# Fitting a minibinder to an acyl dehydratase

A tryptophan on a surface loop is the landmark of this site on an acyl dehydratase from Gammaproteobacteria. Beside it runs a largely hydrophobic helix, and a 94-residue minibinder is modelled against both. All structures and outcomes here are computed, not measured.

Target sequence: MLRYEDITVGSELPSRDHTATIVQLFMYNAAIWNPHRIHFDHAYATEEEGYDAIVLDGPLQGDWIGQIVTDWIGEDATLVSFGYANRRAAFLGETMTAGGQVEEKNDDAREVKISLYLKNAQGDVTIPGHALVRFN

Starting binder: SNFFDLNLGDAEAALEFLKQFQKESGMSEEDFKKLMEKLMKAFVEETGLELDINIDDFDIDDLSSKELVSFFNALRLLALSGTFEEIIDNIESQ

Here is the predicted structure of the unmutated complex.
Amino acid sequence: MLRYEDITVGSELPSRDHTATIVQLFMYNAAIWNPHRIHFDHAYATEEEGYDAIVLDGPLQGDWIGQIVTDWIGEDATLVSFGYANRRAAFLGETMTAGGQVEEKNDDAREVKISLYLKNAQGDVTIPGHALVRFN
Amino acid sequence: SNFFDLNLGDAEAALEFLKQFQKESGMSEEDFKKLMEKLMKAFVEETGLELDINIDDFDIDDLSSKELVSFFNALRLLALSGTFEEIIDNIESQ
């Protein structure tokens, strides 16, 4: 159980690694019916669009970042807002790390502001994000 | 929302998408058949629904339009499960 009073500004949320495989990416593209060839056609992604490899879907990566918050709060808080910005492409087979850090607390509202990220293996933030959660 | 079941009018696009996956996977035909079998077993285990497709002799070119749409919608339901990543990890680790 996560309690508002036990949360410390500057603390890190539990992180999670993701390495997308061709099977996972195929299943995700099937589920959301996302037929953009950069997400499933290597030759097209590299030869026509100039990417290094098949490109991970933005919404898939957004789901990874959002899970950091929803797993952390469980039923103890409500997600008030969530957003992220795609800075750099990520590719099939890369190991990406999703995580976050507590930025601020608002005791009057019992709200916690969280900075979120998806990082590549080099430690570069490829997708910065943010969330606001409200405790009961 | 982009989520909805495919229908018979979608069969040709679903076939092309699945064939492109087979190509990009780089799997032998035997390994691809084995993967499809694992996915169908995972679908039955996760949903309790039955598919009327012969998994033992799976061949993408032998599926009727009805079977193909049913297969693709099963993949979509499996992908939307709350344990999607766990299911894929288990399938790939075998």
């Amino acid at each position: 159980m996560l309690r508002y009073e036990d949360i410390t500004v500057g603390s890190e949320l539990p992180s999670r690694d993701h390495t997308a495989t061709i099977v996972q990416l195929f299943m995700y593209n099937a589920a959301i019916w996302n037929p953009h060839r950069i997400h499933f056609d290597h030759a097209y992604a590299t030869e026509e669009e100039g990417y290094d490899a098949i490109v991970l879907d933005g919404p898939l990566q957004g789901d990874w970042i959002g899970q950091i918050v929803t797993d952390w709060i469980g039923e103890d808080a409500t997600l008030v807002s969530f957003g992220y910005a795609n800075r750099r492409a990520a590719f099939l087979g890369e190991t990406m790390t999703a995580g976050g850090q507590v930025e601020e607390k608002n005791d009057d509202a019992r709200e916690v502001k969280i900075s979120l990220y998806l990082k590549n293996a080099q430690g570069d933030v490829t997708i910065p994000g943010h969330a606001l959660v409200r405790f009961n | 929302s982009n989520f909805f079941d495919l229908n018979l009018g979608d069969a040709e696009a679903a076939l092309e998408f699945l064939k492109q996956f087979q190509k990009e996977s780089g799997m032998s035909e035997e390994d691809f058949k084995k993967l499809m079998e694992k996915l169908m077993k995972a679908f039955v285990e996760e949903t309790g629904l039955e598919l009327d497709i012969n998994i033992d002799d799976f061949d993408i070119d032998d599926l009727s339009s009805k079977e193909l749409v049913s297969f693709f919608n099963a993949l979509r339901l499996l992908a939307l499960s709350g344990t999607f990543e766990e299911i894929i990890d288990n399938i790939e680790s075998q």

At the start, binder helix 1 lies across target Trp33, Phe26 and Phe40, with its own Phe17 touching each. Helix 3 covers target Ala30 and Ala31, and helices 2, 3 and 4 converge on target Met27. Every round mutates the reference, meaning the best binder so far.

## 1. Ala14Met/Asp89Asn

The Ala14Met/Asp89Asn variant is expected to show stronger binding than the starting design. In helix 1, Ala14 only grazes target Trp33, whereas Met14 rests against it. Position 89, in helix 4, has no lasting contact before or after. A longer nonpolar side chain covering the indole ring is the likelier explanation, though neither mutation is tested alone. Both carry forward.

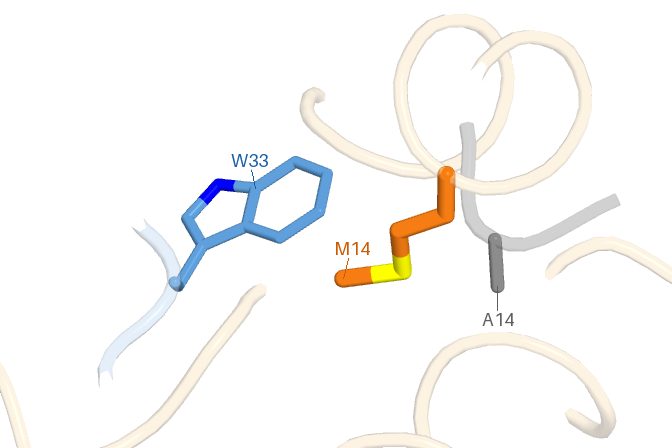
Ala14Met beside target Trp33, with the old side chain gray, the new one orange and the target blue. Throughout, dashed lines are the polar contacts of just the one model drawn; the text follows the consensus of the predictions, so the two can differ.

## 2. Phe17Met/Phe21Leu

Assessed against the target, Phe17Met/Phe21Leu is predicted to bind far less strongly than the reference. Phe17 contacts target Phe26, Asn29, Ala30, Trp33 and Phe40, while Phe21, a turn along helix 1, covers target Ile22, Val23 and Phe26. The variant cannot be placed reliably. Losing both rings may remove too much hydrophobic surface, but their separate costs are unknown.

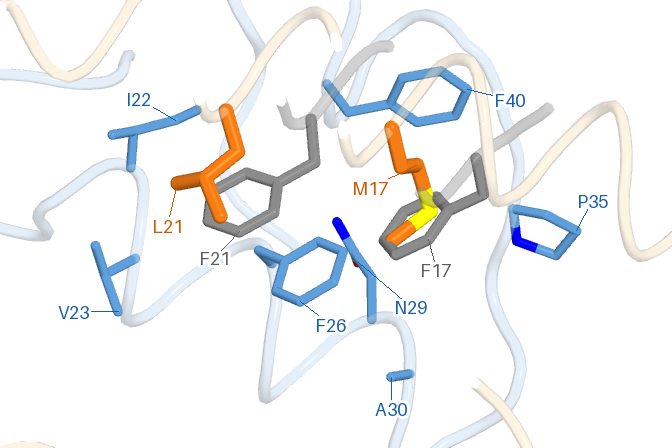
Phe17Met/Phe21Leu with target Ile22, Val23, Phe26 and Phe40.

## 3. Phe3Leu/Phe72Tyr/Glu85Ala

Here is the call for Phe3Leu/Phe72Tyr/Glu85Ala: predicted binding is sharply down. In the reference, loop residue Phe3 brushes target Ile32, and Glu85 in helix 4 skims target Arg16 and Gln67. Phe72 in helix 3 sits against target Ala30 and Trp33, where an added hydroxyl could be buried without a partner. With no dependable model of the new complex, that remains a guess.

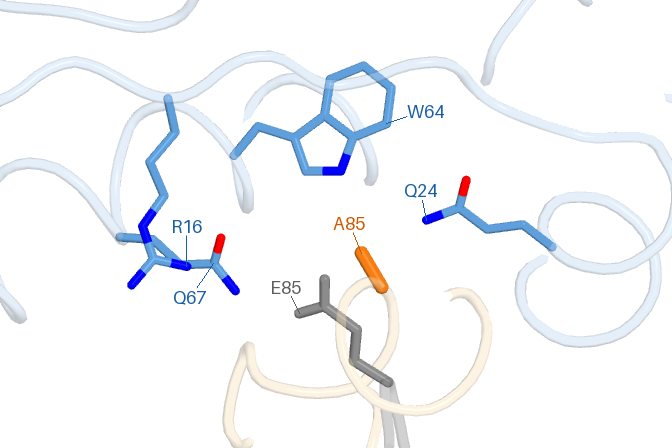
Glu85Ala with target Arg16, Gln24, Trp64 and Gln67.

## 4. Phe17Tyr/Leu39Ala/Ile88Ala

For this target, Phe17Tyr/Leu39Ala/Ile88Ala is modelled as a much worse binder than the reference. Leu39 in helix 2 and Ile88 in helix 4 both meet target Met27, and Ile88 also meets target Gln24. The variant's position is uncertain, but alanines probably leave the methionine poorly covered, while Tyr17 brings a polar group into mostly nonpolar surroundings.

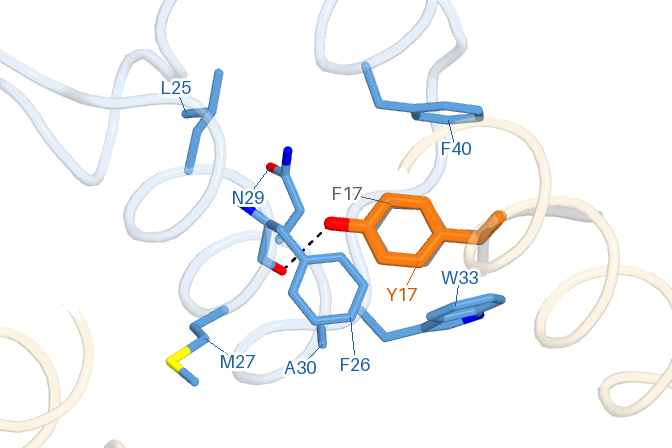
Phe17Tyr among target Phe26, Asn29, Ala30, Trp33 and Phe40.

## 5. Phe17Leu/Ser25Glu

What Phe17Leu/Ser25Glu produces is far weaker predicted binding. No clear docking arrangement emerges. Leucine, short and branched, may fail to span target Phe26, Trp33 and Phe40 as Phe17 does. Farther along helix 1, Ser25 lightly touches target Ile22, so glutamate could also place an unwelcome charge by a hydrophobic side chain.

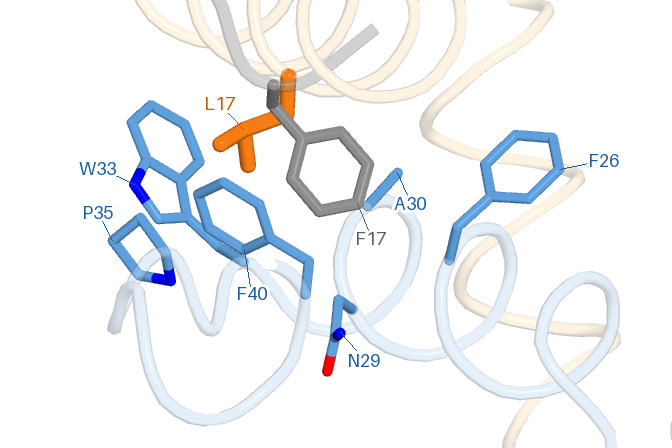
Phe17Leu with target Phe26, Trp33, Pro35 and Phe40.

## 6. Phe3Met/Glu85Asp

The Phe3Met/Glu85Asp variant is expected to show binding on par with the reference. Met3 grazes target Ile32 just as Phe3 does, and the shorter Asp85 loses the faint contact with target Arg16 and Gln67. These peripheral contacts seem to matter little here, and neither mutation is kept.

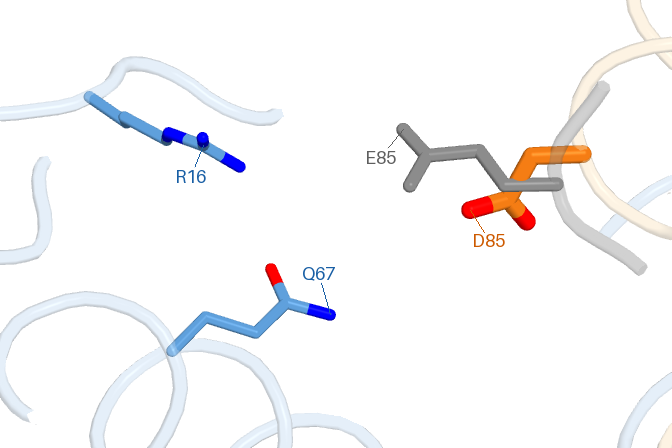
Glu85Asp near target Arg16 and Gln67.

## 7. Asp10Gln/Phe17Met/Phe84Trp

When Asp10Gln/Phe17Met/Phe84Trp is assessed, it is predicted to bind more strongly than the reference. In helix 1, neutral Gln10 lies against target Trp33, which Asp10 hardly reaches. Met17 retains target Phe26, Asn29, Trp33 and Phe40, trading Ala30 for Pro35. In helix 4, the larger Trp84 keeps target Met27 and adds Gln24.

Elsewhere, binder Phe72 gains target Phe26 and binder Leu75 gains target Ala30. Against this, binder Glu16 nears the like charge of target Asp41, and binder Glu24 and Glu92 lose their packing with target Asp41 and Val23, respectively.

All three mutations carry forward, with the credit unresolved. Methionine can evidently serve at 17, perhaps through its flexible reach, which casts suspicion on Phe21Leu or the pairing in round 2.

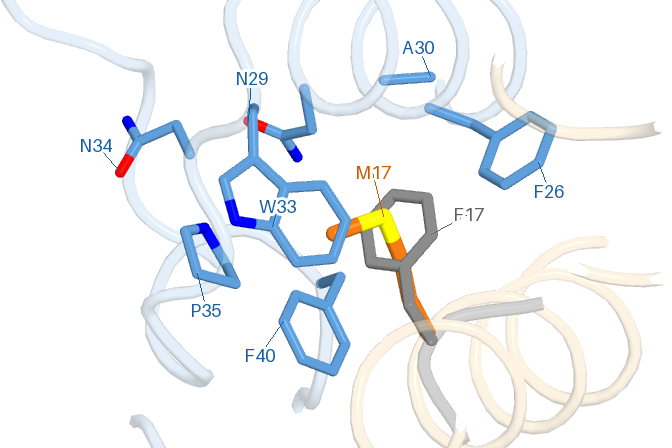
Phe17Met with target Phe26, Asn29, Trp33, Pro35 and Phe40.

## 8. Gln10Trp/Glu92Tyr

The call for Gln10Trp/Glu92Tyr is that computed binding is steeply down. Gln10 leans on target Trp33, and Glu92 in helix 4 hydrogen-bonds to target Thr21. Bulky rings may not fit where these flexible polar side chains do, although the variant's placement is too doubtful to show this.

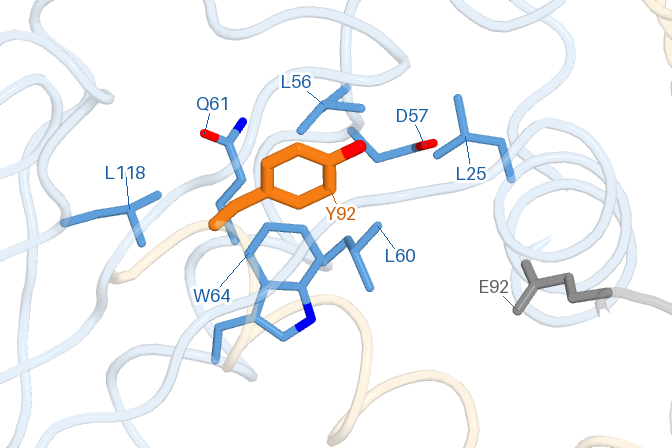
Glu92Tyr, with the variant overlaid on the earlier design's pose and target Leu56, Asp57, Leu60 and Trp64 among the residues drawn.

## 9. Glu16Leu/Leu39Tyr

Regarding the target, Glu16Leu/Leu39Tyr is predicted to be a far worse binder than the reference. Glu16 in helix 1 forms a salt bridge with target Arg37. Leucine would relieve the repulsion from target Asp41 but forfeit that bridge, and Tyr39 may crowd target Met27 where Leu39 fits. No trustworthy complex is available to separate these effects.

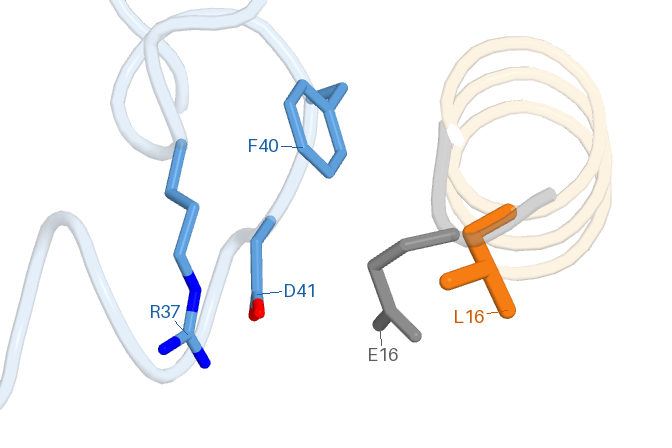
Glu16Leu with target Arg37, Phe40 and Asp41.

## 10. Phe21Trp/Ile88Thr

What Phe21Trp/Ile88Thr yields is much weaker modelled binding. The binder finds no convincing seat. Tryptophan may be too large for the space Phe21 fills against target Ile22, Val23 and Phe26, while threonine offers less nonpolar surface than Ile88 to target Val23 and Gln24.

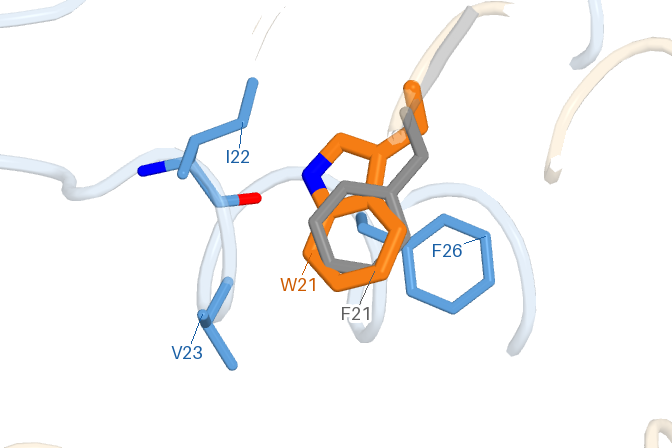
Phe21Trp beside target Ile22, Val23 and Phe26.

## 11. Leu39Gln/Phe71Ala/Leu75Tyr

The Leu39Gln/Phe71Ala/Leu75Tyr variant is expected to show far weaker binding than the reference. In helix 3, Phe71 touches target Phe26, and Leu75 sits among target Phe26, Met27 and Ala30. The new contacts are unresolved. Ala71 plausibly leaves a gap, Tyr75 may overfill its space, and Gln39 would bring an amide to the nonpolar target Met27.

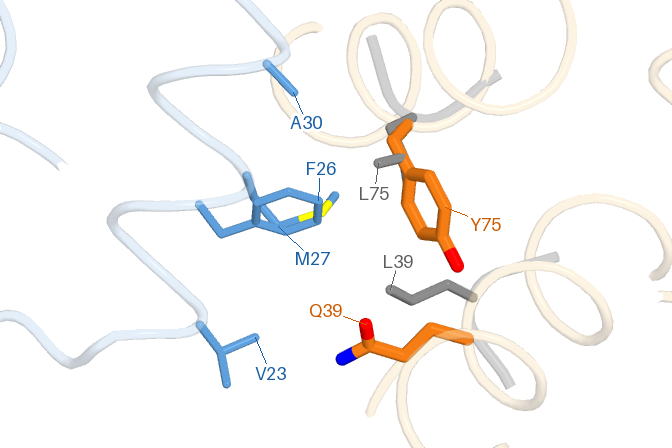
Leu75Tyr and Leu39Gln, overlaid on the earlier design's pose, with target Val23, Phe26, Met27 and Ala30.

## 12. Trp84Phe/Ile88Met

Assessed for target binding, Trp84Phe/Ile88Met is computed to hold much less strongly than the reference. Trp84 covers target Gln24 and Met27, next to where binder Ile88 meets target Val23 and Gln24. The variant has no well-defined bound position. Since earlier references accommodate Phe84, the loss of isoleucine's branched shape, alone or with the smaller ring, is a reasonable suspect.

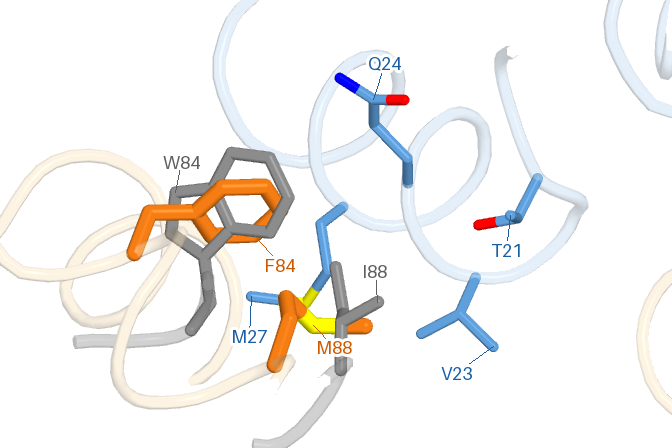
Trp84Phe/Ile88Met, superimposed on the earlier design's pose, with target Thr21, Val23, Gln24 and Met27.

## 13. Gln10Tyr/Leu39Val/Glu92His

Here is the call for Gln10Tyr/Leu39Val/Glu92His: predicted binding is down by a wide margin. Rings again replace the binder's flexible partners for target Trp33 and Thr21, and valine may fall short of target Met27. The result echoes round 8, but the complex is too uncertain to single out a cause.

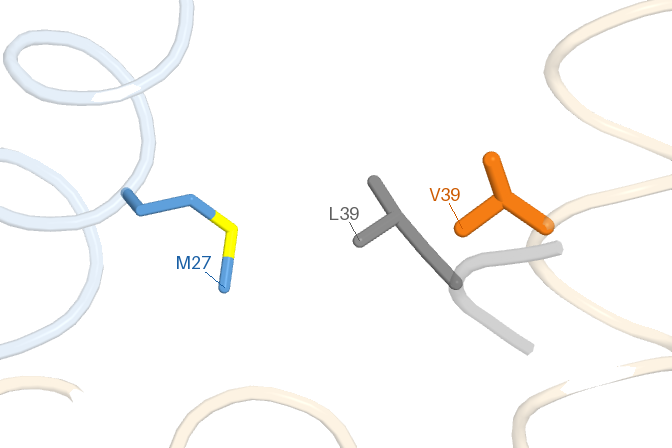
Leu39Val near target Met27, with the variant laid over the earlier design's pose.

## 14. Leu6Phe/Gln20Leu/Leu35Arg

Against this target, Leu6Phe/Gln20Leu/Leu35Arg is modelled as a much poorer binder than the reference. Loop residue Leu6 rests on target Trp33, Gln20 in helix 1 lies against target Phe40 and Asp41, and Leu35 in helix 2 just reaches target Val23. The variant docks unreliably. Leucine beside an acid, arginine beside a valine and extra bulk at the indole could each be a mismatch.

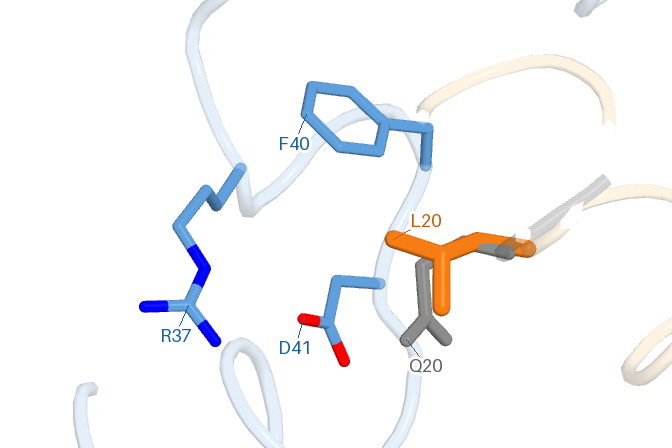
Gln20Leu with target Arg37, Phe40 and Asp41.

## 15. Ser25Thr/Arg76Met

What Ser25Thr/Arg76Met produces is a large drop in predicted binding. Ser25 only skims target Ile22, and Arg76 in helix 3 contacts target Ala31. The variant gives no credible placement, and these modest contacts do not explain the size of the loss. In the starting design Arg76 hydrogen-bonds to the target backbone, an option methionine's side chain lacks.

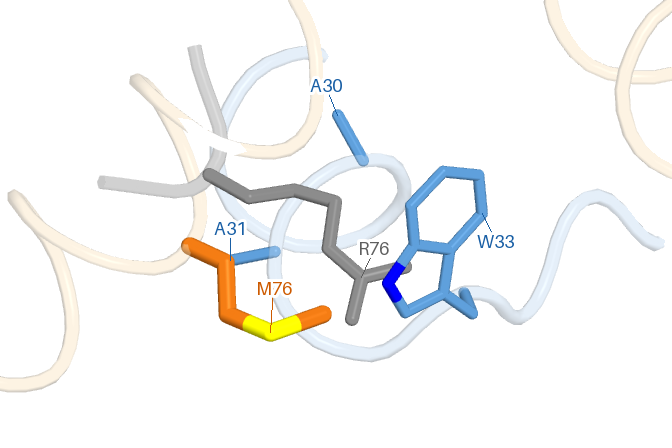
Arg76Met beside target Ala30, Ala31 and Trp33.

## 16. Leu75Ile/Ala79Val

The Leu75Ile/Ala79Val variant is expected to show far stronger binding than the reference. In helix 3, Ile75 keeps leucine's contacts with target Phe26, Met27 and Ala30. Ala79 scarcely reaches target Ala31, whereas Val79 presses on both Ala31 and Met27.

Binder Leu35 and Glu92 now also settle against target Val23, binder Glu85 hydrogen-bonds to target Trp64, and binder Glu16 is no longer close to target Asp41. Compact branched side chains probably improve the fit and reseat the surrounding helices, though the separate contributions are unknown. Both mutations are kept.

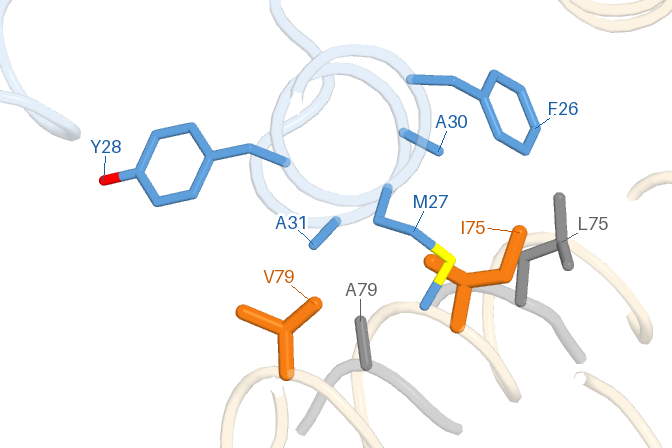
Leu75Ile/Ala79Val with target Phe26, Met27, Tyr28, Ala30 and Ala31.

## The resulting design

The best design is Asp10Gln/Ala14Met/Phe17Met/Leu75Ile/Ala79Val/Phe84Trp/Asp89Asn. Its interface is confidently modelled, and its predicted binding far exceeds that of the start.

Final binder: SNFFDLNLGQAEAMLEMLKQFQKESGMSEEDFKKLMEKLMKAFVEETGLELDINIDDFDIDDLSSKELVSFFNAIRLLVLSGTWEEIINNIESQ

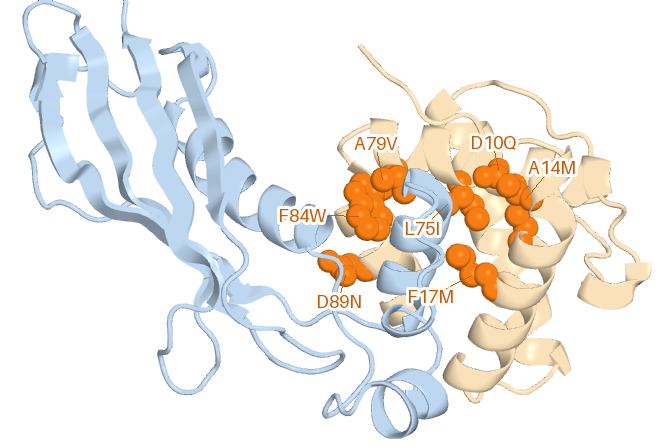
The whole final complex, with the target pale blue, the binder pale orange and side chains that differ from the start as orange spheres.

## What this target wants

The predictions favor surrounding target Trp33 with uncharged side chains: binder Leu6, Gln10, Ala13, Met14, Met17 and Phe72. Position 17 also reaches target Phe26 and Phe40, and accepts phenylalanine or, in the right setting, methionine.

Along the target helix from Ile22 to Ala31, they favor closely fitted hydrophobic residues. The binder supplies rings at 21, 71 and 84, leucine at 39, and branched Ile75, Val79 and Ile88. At the rim they favor polar partners: binder Glu16 for target Arg37, Glu92 for target Thr21, Glu85 for target Trp64 and Gln67, and Glu24 and Arg76 for the target backbone.

The predictions disfavor variants with rings at binder positions 10 and 92, tyrosine at 17, 72 or 75, or any tested replacement of Phe21, Leu39 or Ile88. Each of these comes with other mutations, so the warnings apply most firmly to the combinations. Overall, they favor modestly extending side chains that fall just short of the hydrophobic surface while preserving the polar rim.